Antibody changes against a Vibrio GIY-YIG domain-containing protein

The target is a GIY-YIG domain-containing protein from Vibrio: MEYDFEGLYFGDWKPWSSLSNSWKHQDIPQQFGIYGVYLLATFDSEEKVKPFAPENMPSDIIYIGMSSHIDRRLSSSHKAIKRYRKISGDRALEKLWVIKADSKWNNSKDKVEGQAYVAYWERLLLLNYVRAYKTFPLLNSQ

The starting antibody Fv, numbered sequentially along each chain (H: heavy, L: light, target residues unprefixed): VH: EVKLVESGGDLVKPGGSLKLSCAASGFTISDSWMSWVRQTPDKRLEWVATIIDEDNETYYPDSVKGRFTISRDNAKNTLYLQIDSLKSEDTAIYFCARRDTKSDESYWGQGTSVTVSS VL: DIVMTQSPATLSVTPGDRVSLSCRASQTIAIFLHWYQQKSHESPRLLIKFKSTLDSGIPSRFSGSGSGSDFTLSINSVEPEDVGVYYCQNAFGGRITFGGGTKLEIK

This is the structural model for those sequences.
């Protein structure tokens, strides 16, 4: 269970407002940049950011999702961002943080299998959260 | 100036019905999420209904679900709460509350009193 | 629905005291916790939004903190005008449940 994430390259927490159109980790090959997962969390400030590990996620995580364009910025029109703004107001976006994870399966031969792996990893992250906190992340349950 | 004015509170018998109104001024009611919150005689605050977007997505606690209906008339800039099958535990001061989705400011009216008594 | 539990029910203090009011949610609610103050014969007033952010015009002696399901409102030096009832509220989504309140009074 704990080592099932070897095909994902997790980034660090970054403020949602600071995301660029491209996301690169030093160690991620360029061809692995389309399908992936992302996690949203709320932290009061940079000093309060908690460490992330897939088997030890902080309770502050409010959404776990997948993207077919993990190399792009999560826009204000993305469903999770829209829902967060709607229920929390625009000022709450200042407390929103994102981790992105790229999949190793991003080539044309393996696109369908890669999409299936990303869906599997998304569900596995959700399971780890539910095991820890006895509920889905706040935005995943609504 | 933002203002919320509740009306329609009354003395009613158990099993009766009542419709509360909240006239809003100084903002457009559809730009905010709106709630009814009641304060019982023991000073507890109990949320009883919320309406939160232009699609009129609504929420109720289980204790009032099926008896309470929140609605709004955007043309009249007015929020409503229909209360059916009134019970003695519905006796309270009913507040209309607004949360501005852009400024995160919170506004409450003065309340309207509902008494359910035989 | 998320149950909000406040303690103590009543807190009797002397002006100048530092006090802490507790609120516990039945599950994690992240930062989605508001604190309200209600003085006698008034509507509730928002003090703190999103766990720790002071609302506009609220004195700096008020502060909020917490861990996602356990929250604290602190007043670092109580003043006579702080008498009233303090409520915590789940602020996530449309189900905005309240705690039972803590009454703050002067000895």
């Amino acid at each position: 269970m704990e080592y099932d994430f070897e095909g994902l390259y997790f980034g660090d927490w970054k403020p949602w407002s600071s995301l660029s159109n491209s996301w690169k980790h030093q160690d991620i090959p360029q061809q692995f940049g389309i399908y992936g997962v992302y996690l949203l969390a709320t932290f009061d400030s940079e000093e309060k950011v908690k460490p992330f590990a897939p088997e030890n996620m902080p309770s502050d995580i409010i959404y776990i999702g997948m993207s077919s364009h993990i190399d792009r910025r999560l826009s204000s029109s993305h469903k999770a961002i829209k829902r967060y703004r709607k229920i929390s107001g625009d000022r709450a976006l200042e407390k929103l943080w994102v981790i992105k994870a790229d999949s190793k399966w991003n080539n044309s031969k393996d696109k369908v299998e890669g999409q299936a792996y990303v869906a599997y990893w998304e569900r596995l992250l959700l399971l780890n959260y539910v095991r820890a906190y006895k509920t889905f992340p706040l935005l995943n349950s609504q | 100036e933002v203002k919320l004015v509740e009306s329609g509170g009354d003395l009613v018998k158990p099993g009766g019905s009542l419709k509360l109104s909240c006239a809003a001024s100084g903002f457009t009611i559809s730009d905010s999420w709106m709630s009814w919150v009641r304060q019982t005689p023991d000073k507890r605050l109990e949320w009883v209904a919320t309406i939160i977007d232009e699609d009129n997505e609504t929420y109720y606690p289980d204790s009032v679900k099926g008896r309470f209906t929140i609605s709004r008339d955007n043309a009249k800039n007015t929020l409503y709460l229909q209360i059916d099958s009134l019970k003695s535990e519905d006796t309270a001061i009913y507040f209309c509350a607004r949360r501005d989705t852009k400024s995160d400011e919170s506004y409450w009216g003065q309340g309207t009193s509902v008494t359910v008594s035989s | 629905d998320i149950v909000m539990t406040q303690s103590p029910a009543t807190l009797s203090v002397t002006p100048g005291d530092r006090v802490s009011l507790s609120c516990r949610a039945s599950q994690t609610i992240a930062i989605f916790l508001h604190w309200y103050q209600q003085k006698s014969h008034e509507s509730p007033r928002l003090l703190i939004k999103f766990k720790s952010t002071l609302d506009s015009g609220i004195p700096s002696r008020f502060s909020g903190s917490g861990s996602g399901s356990d929250f604290t409102l602190s007043i670092n030096s109580v003043e006579p005008e702080d008498v009233g009832v303090y409520y915590c509220q789940n602020a996530f989504g449309g189900r905005i449940t309240f705690g039972g309140g803590t009454k703050l009074e002067i000895k």

All structures and binding changes here are computer predictions, not laboratory measurements.

Problem: In the starting design, H:W33 in CDR-H1 has no stable target contact, and L:A91 in CDR-L3 grazes I87. What do H:W33->H and L:A91->P do together?

Solution: Computed binding goes up, and this variant becomes the baseline. H:H33 hydrogen-bonds to the K86 backbone and rests against I87, while L:P91 makes no lasting contact. Elsewhere, H:D55 meets K86, L:Q27 meets T135 and L:T28 hydrogen-bonds to Y129. The small, polar histidine may suit this helix, but neither change is tested alone.

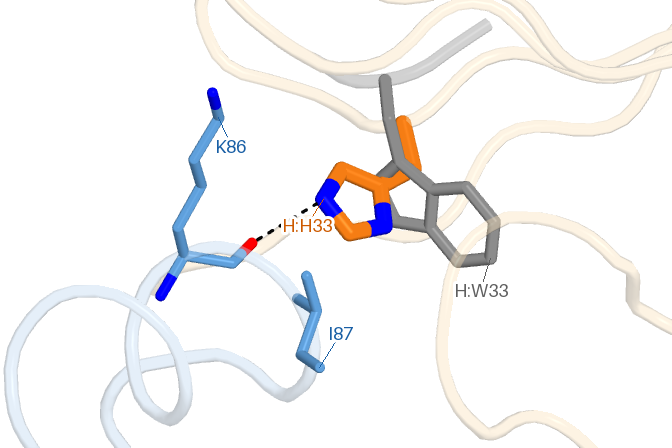
H:W33->H beside target K86 and I87, with the old side chain gray, the new one orange and target residues blue. Each close-up shows one of several predicted models, with close polar atoms joined by dashes; the text follows the consensus of the predictions, so the two can differ.

Problem: H:D104 in CDR-H3 lies against R91. How does H:D104->G fare?

Solution: Computed binding drops sharply. Glycine loses the contact, and CDR-H2 loses its links from H:D55 to K86 and from H:E57 and H:Y59 to R83. Removing an acid beside arginine, and loosening the loop, may unsettle the heavy chain's fit.

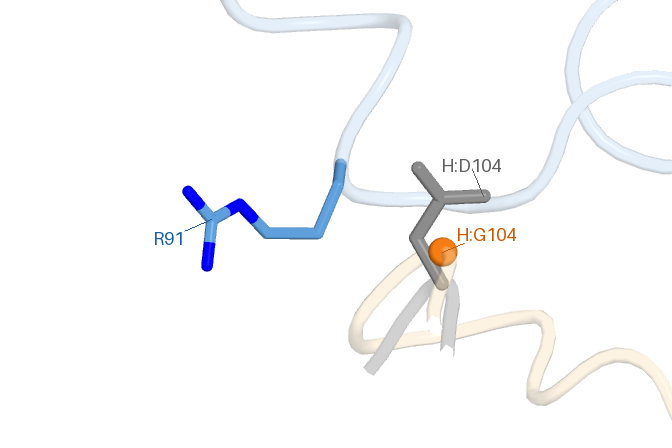
H:D104->G beside target R91.

Problem: H:R99 in CDR-H3 hydrogen-bonds to the I87 backbone, and L:F92 in CDR-L3 nestles against I87, L138, L139 and Q142. What follows from H:R99->F with L:F92->L?

Solution: Computed binding goes far down, and the antibody cannot be placed reliably. Losing a hydrogen-bond donor or shrinking the side chain on a hydrophobic patch could each be responsible.

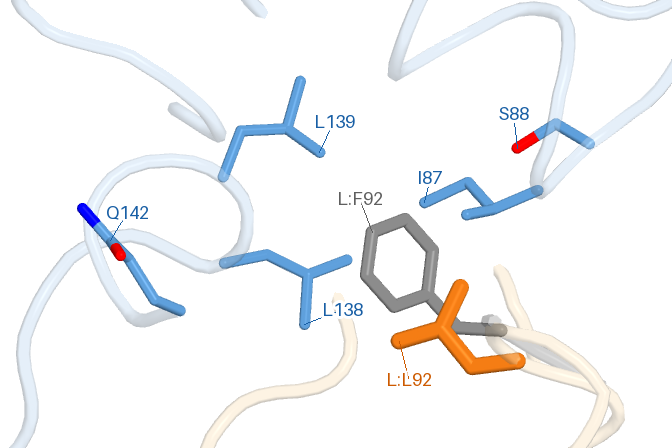
L:F92->L with target I87, S88, L138, L139 and Q142.

Problem: H:Y59 in CDR-H2 hydrogen-bonds to R83, and H:K102 in CDR-H3 brushes D90 and R91. What about H:Y59->V plus H:K102->R?

Solution: Computed binding goes down. Valine loses the R83 bond, arginine remains as peripheral as lysine, and H:H33 slips off I87. The missing tyrosine hydroxyl is a plausible cause, though the pairing leaves that open.

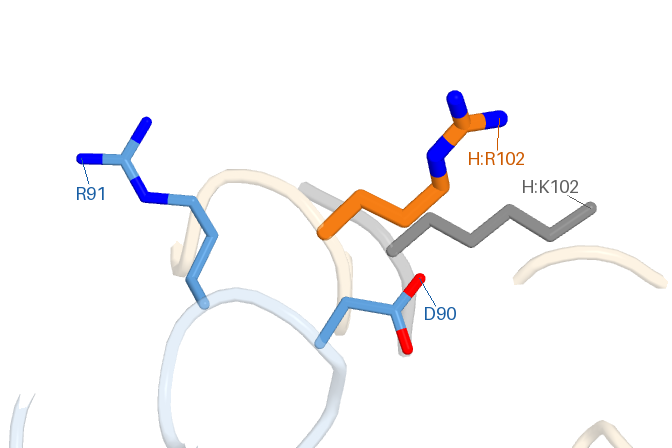
H:K102->R near target D90 and R91.

Problem: L:S52 in CDR-L2 hydrogen-bonds to D44. What is the effect of L:S52->N?

Solution: Computed binding holds about level, and the baseline stays. Asparagine keeps the bond, suggesting that either small polar side chain can serve this carboxylate.

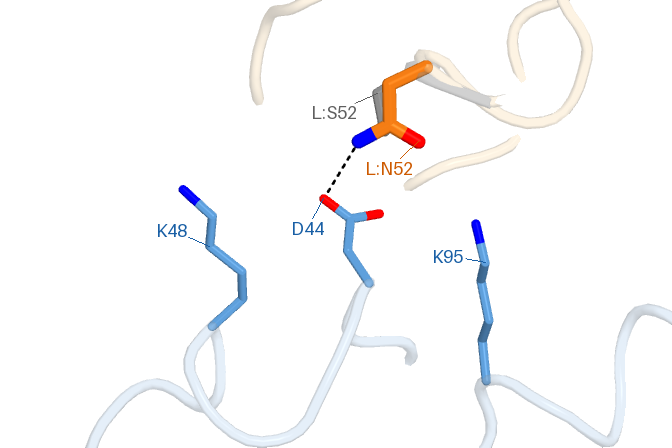
L:S52->N with target D44, K48 and K95.

Problem: With L:S52 still bonded to D44, what does L:S52->P do?

Solution: There is a steep fall in computed binding. Proline only skims D44, and L:T28 loses Y129 and Y133, although H:R99 gains a hydrogen bond to the S88 backbone. Unlike serine and asparagine, proline cannot donate a hydrogen bond, and it may also distort the loop.

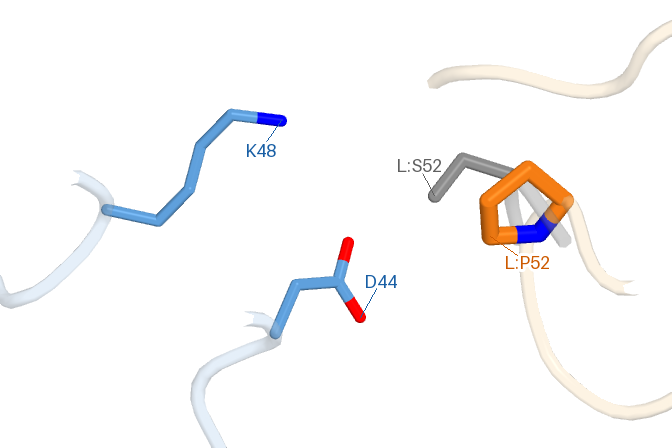
L:S52->P with target D44 and K48.

Problem: L:K51 in CDR-L2 forms a salt bridge with D44. How does L:K51->I compare?

Solution: Computed binding rises, making this the new baseline. Isoleucine has no consistent target contact here, while H:K102 gains a backbone hydrogen bond to R91. The contacts do not readily explain the gain. Perhaps less positive charge helps a loop that also faces R91 and K95.

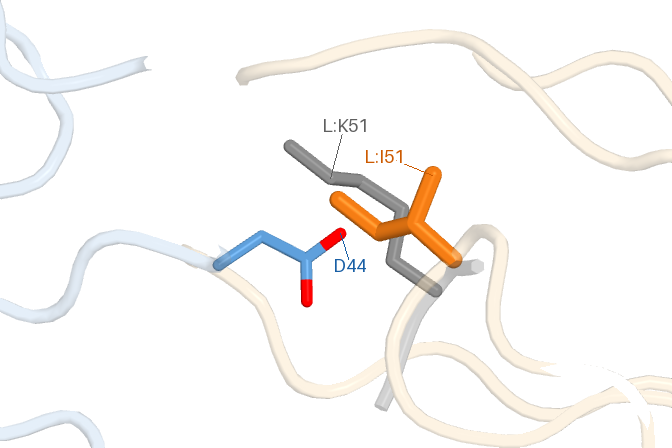
L:K51->I near target D44.

Problem: L:I31 in CDR-L1 sits against T42 and K95. What happens with L:I31->Q?

Solution: Computed binding falls a long way. Glutamine keeps T42 and hydrogen-bonds to D60, but leaves K95. The new bond apparently cannot replace the fit of a branched, nonpolar side chain.

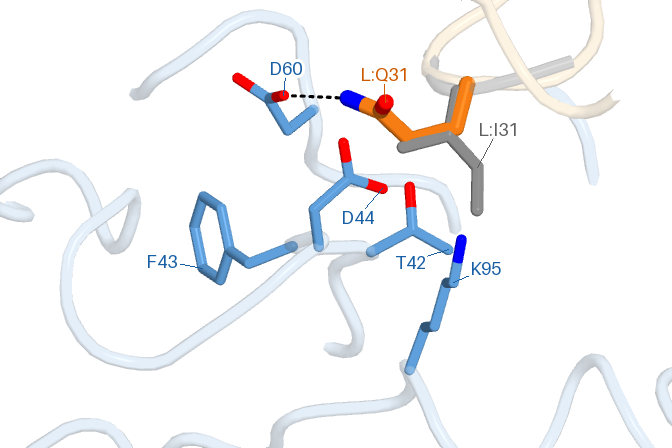
L:I31->Q among target T42, F43, D44, D60 and K95.

Problem: H:H33 bonds to the K86 backbone and touches I87, while L:Q27 in CDR-L1 contacts T135. What comes of H:H33->W with L:Q27->M?

Solution: Down goes computed binding, by a wide margin. Tryptophan lies against K86 and I87 without the hydrogen bond, and methionine scarcely reaches T135. H:E57 and H:Y59 lose R83, and L:T28 loses S59. This fits a preference for histidine over the bulkier tryptophan, but methionine may share the blame.

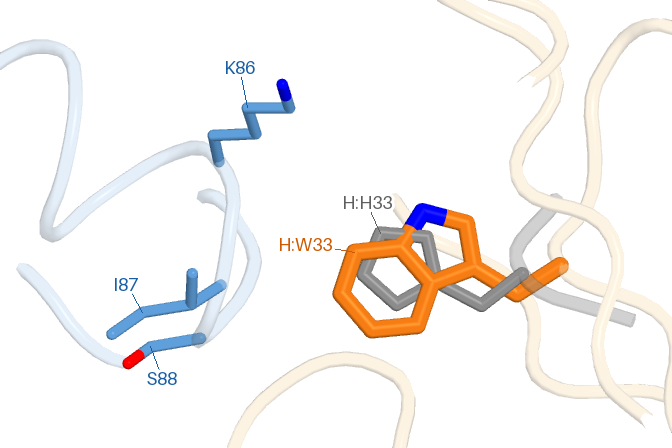
H:H33->W beside target K86, I87 and S88.

Problem: L:I29 in CDR-L1 makes only glancing contact with L138. What does L:I29->F bring?

Solution: Computed binding plunges, and no dependable bound arrangement emerges. This position often points inward to support the loop, so a large ring may disrupt its shape.

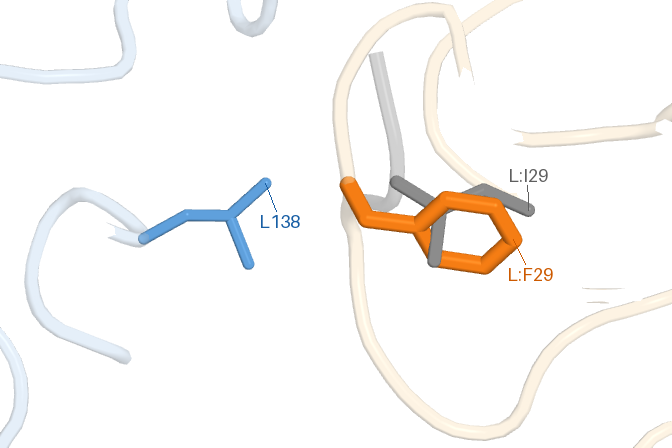
L:I29->F near target L138.

Problem: H:S103 in CDR-H3 grazes R91, and L:A30 in CDR-L1 lightly touches T42, D60, I62 and L138. How do H:S103->T and L:A30->P fare together?

Solution: Computed binding is essentially unchanged, so neither is kept. Threonine still just reaches R91, proline settles against D60, I62 and L138, and H:R99 gains contact with S88. Closer contact need not improve the prediction.

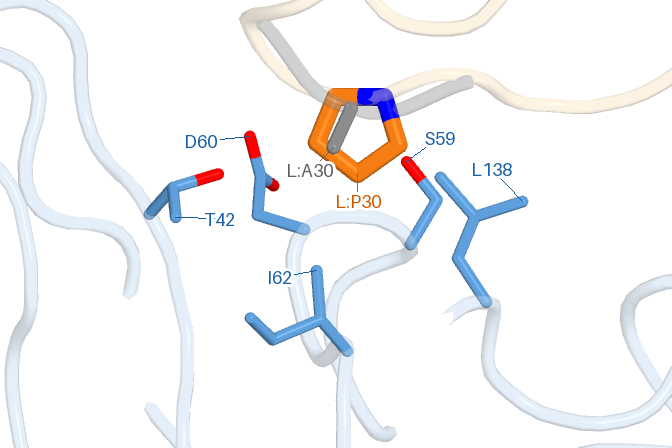
L:A30->P among target T42, S59, D60, I62 and L138.

Problem: In the current baseline, L:T53 in CDR-L2 brushes D44. What results from L:T53->E?

Solution: Computed binding climbs, and the variant takes over as the baseline. Glutamate forms salt bridges with R91 and K95. L:I31 gains contact with D44 and L:F32 with S88 and A92, while H:K102 loses its backbone bond to R91. Matching this basic patch with an acid is the likely benefit.

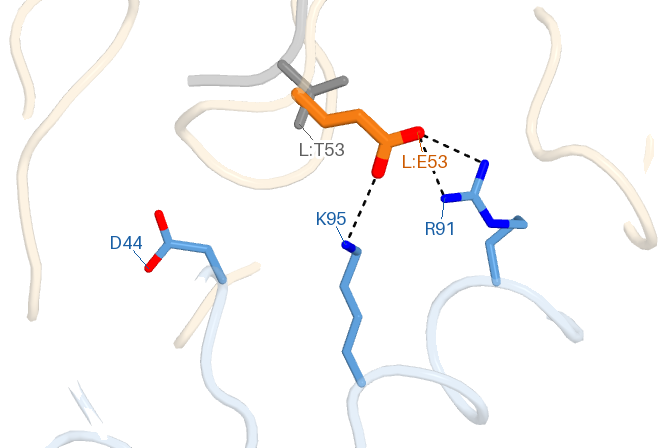
L:T53->E with target D44, R91 and K95.

Problem: L:I29 still has only marginal contact with L138. What about L:I29->V?

Solution: Computed binding hardly moves, and the baseline stands. Valine skims L138 too, though L:F32 loses its contact there. A compact, branched side chain probably preserves the loop in a way phenylalanine cannot.

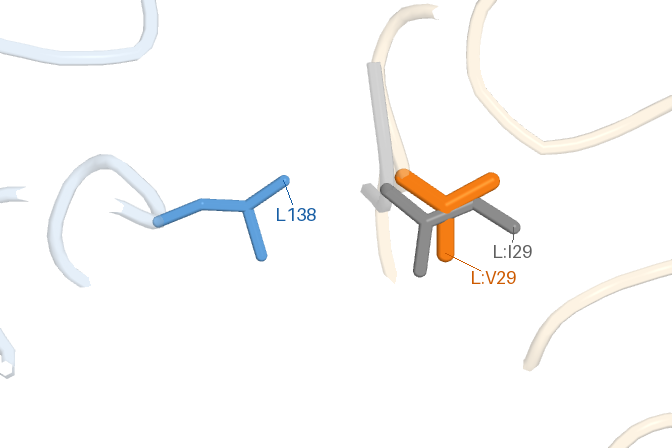
L:I29->V near target L138.

Problem: L:I31 now lies against T42, F43, D44 and K95. What does L:I31->K do?

Solution: Computed binding goes down heavily. Lysine keeps T42 and forms a salt bridge with D44, but gives up F43 and K95. L:I51 and L:S52 both lose D44, and framework L:G66 loses its backbone hydrogen bond to K48. As with glutamine, a long polar side chain seems a poor substitute for nonpolar packing.

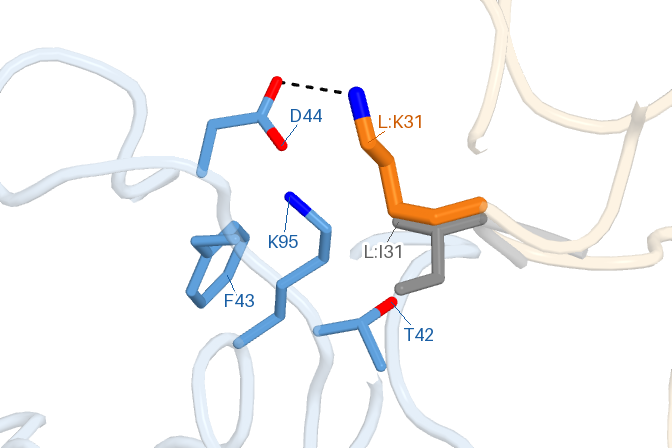
L:I31->K among target T42, F43, D44 and K95.

The best design carries H:W33->H, L:A91->P, L:K51->I and L:T53->E. Its computed binding is far above that of the start, and its interface is confidently modelled.

Its sequence: VH: EVKLVESGGDLVKPGGSLKLSCAASGFTISDSHMSWVRQTPDKRLEWVATIIDEDNETYYPDSVKGRFTISRDNAKNTLYLQIDSLKSEDTAIYFCARRDTKSDESYWGQGTSVTVSS VL: DIVMTQSPATLSVTPGDRVSLSCRASQTIAIFLHWYQQKSHESPRLLIKFISELDSGIPSRFSGSGSGSDFTLSINSVEPEDVGVYYCQNPFGGRITFGGGTKLEIK

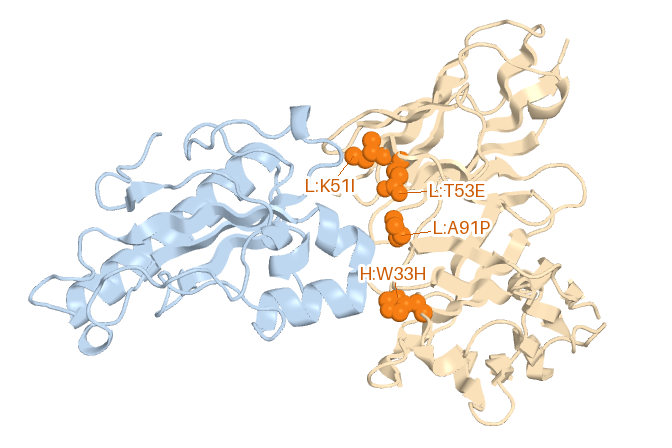
The whole final complex, with the target pale blue, the antibody pale orange and side chains that differ from the start as orange spheres.

The predictions favor acidic and polar partners for the target's basic residues: glutamate at L:53 for R91 and K95, aspartate at H:104 beside R91, and H:D55, H:E57 and H:Y59 for R83 and K86. H:H33, H:R99 and H:T101 hydrogen-bond to the backbone of K86, S88 and D90, respectively, and D44 is served by serine or asparagine at L:52.

Nonpolar contact carries much of the rest, with isoleucine at L:31 against T42, F43, D44 and K95, L:F32 against Y84, S88, A92 and L138, and L:F92 against I87, L138 and L139. Support for H:H33, H:Y59, H:R99 and L:F92 comes only from paired changes, and several other residues are never varied.

The predictions disfavor glutamine or lysine at L:31, phenylalanine at L:29, proline at L:52 and glycine at H:104. They also prefer isoleucine to lysine at L:51, so a salt bridge to D44 is not by itself a reason to choose a residue.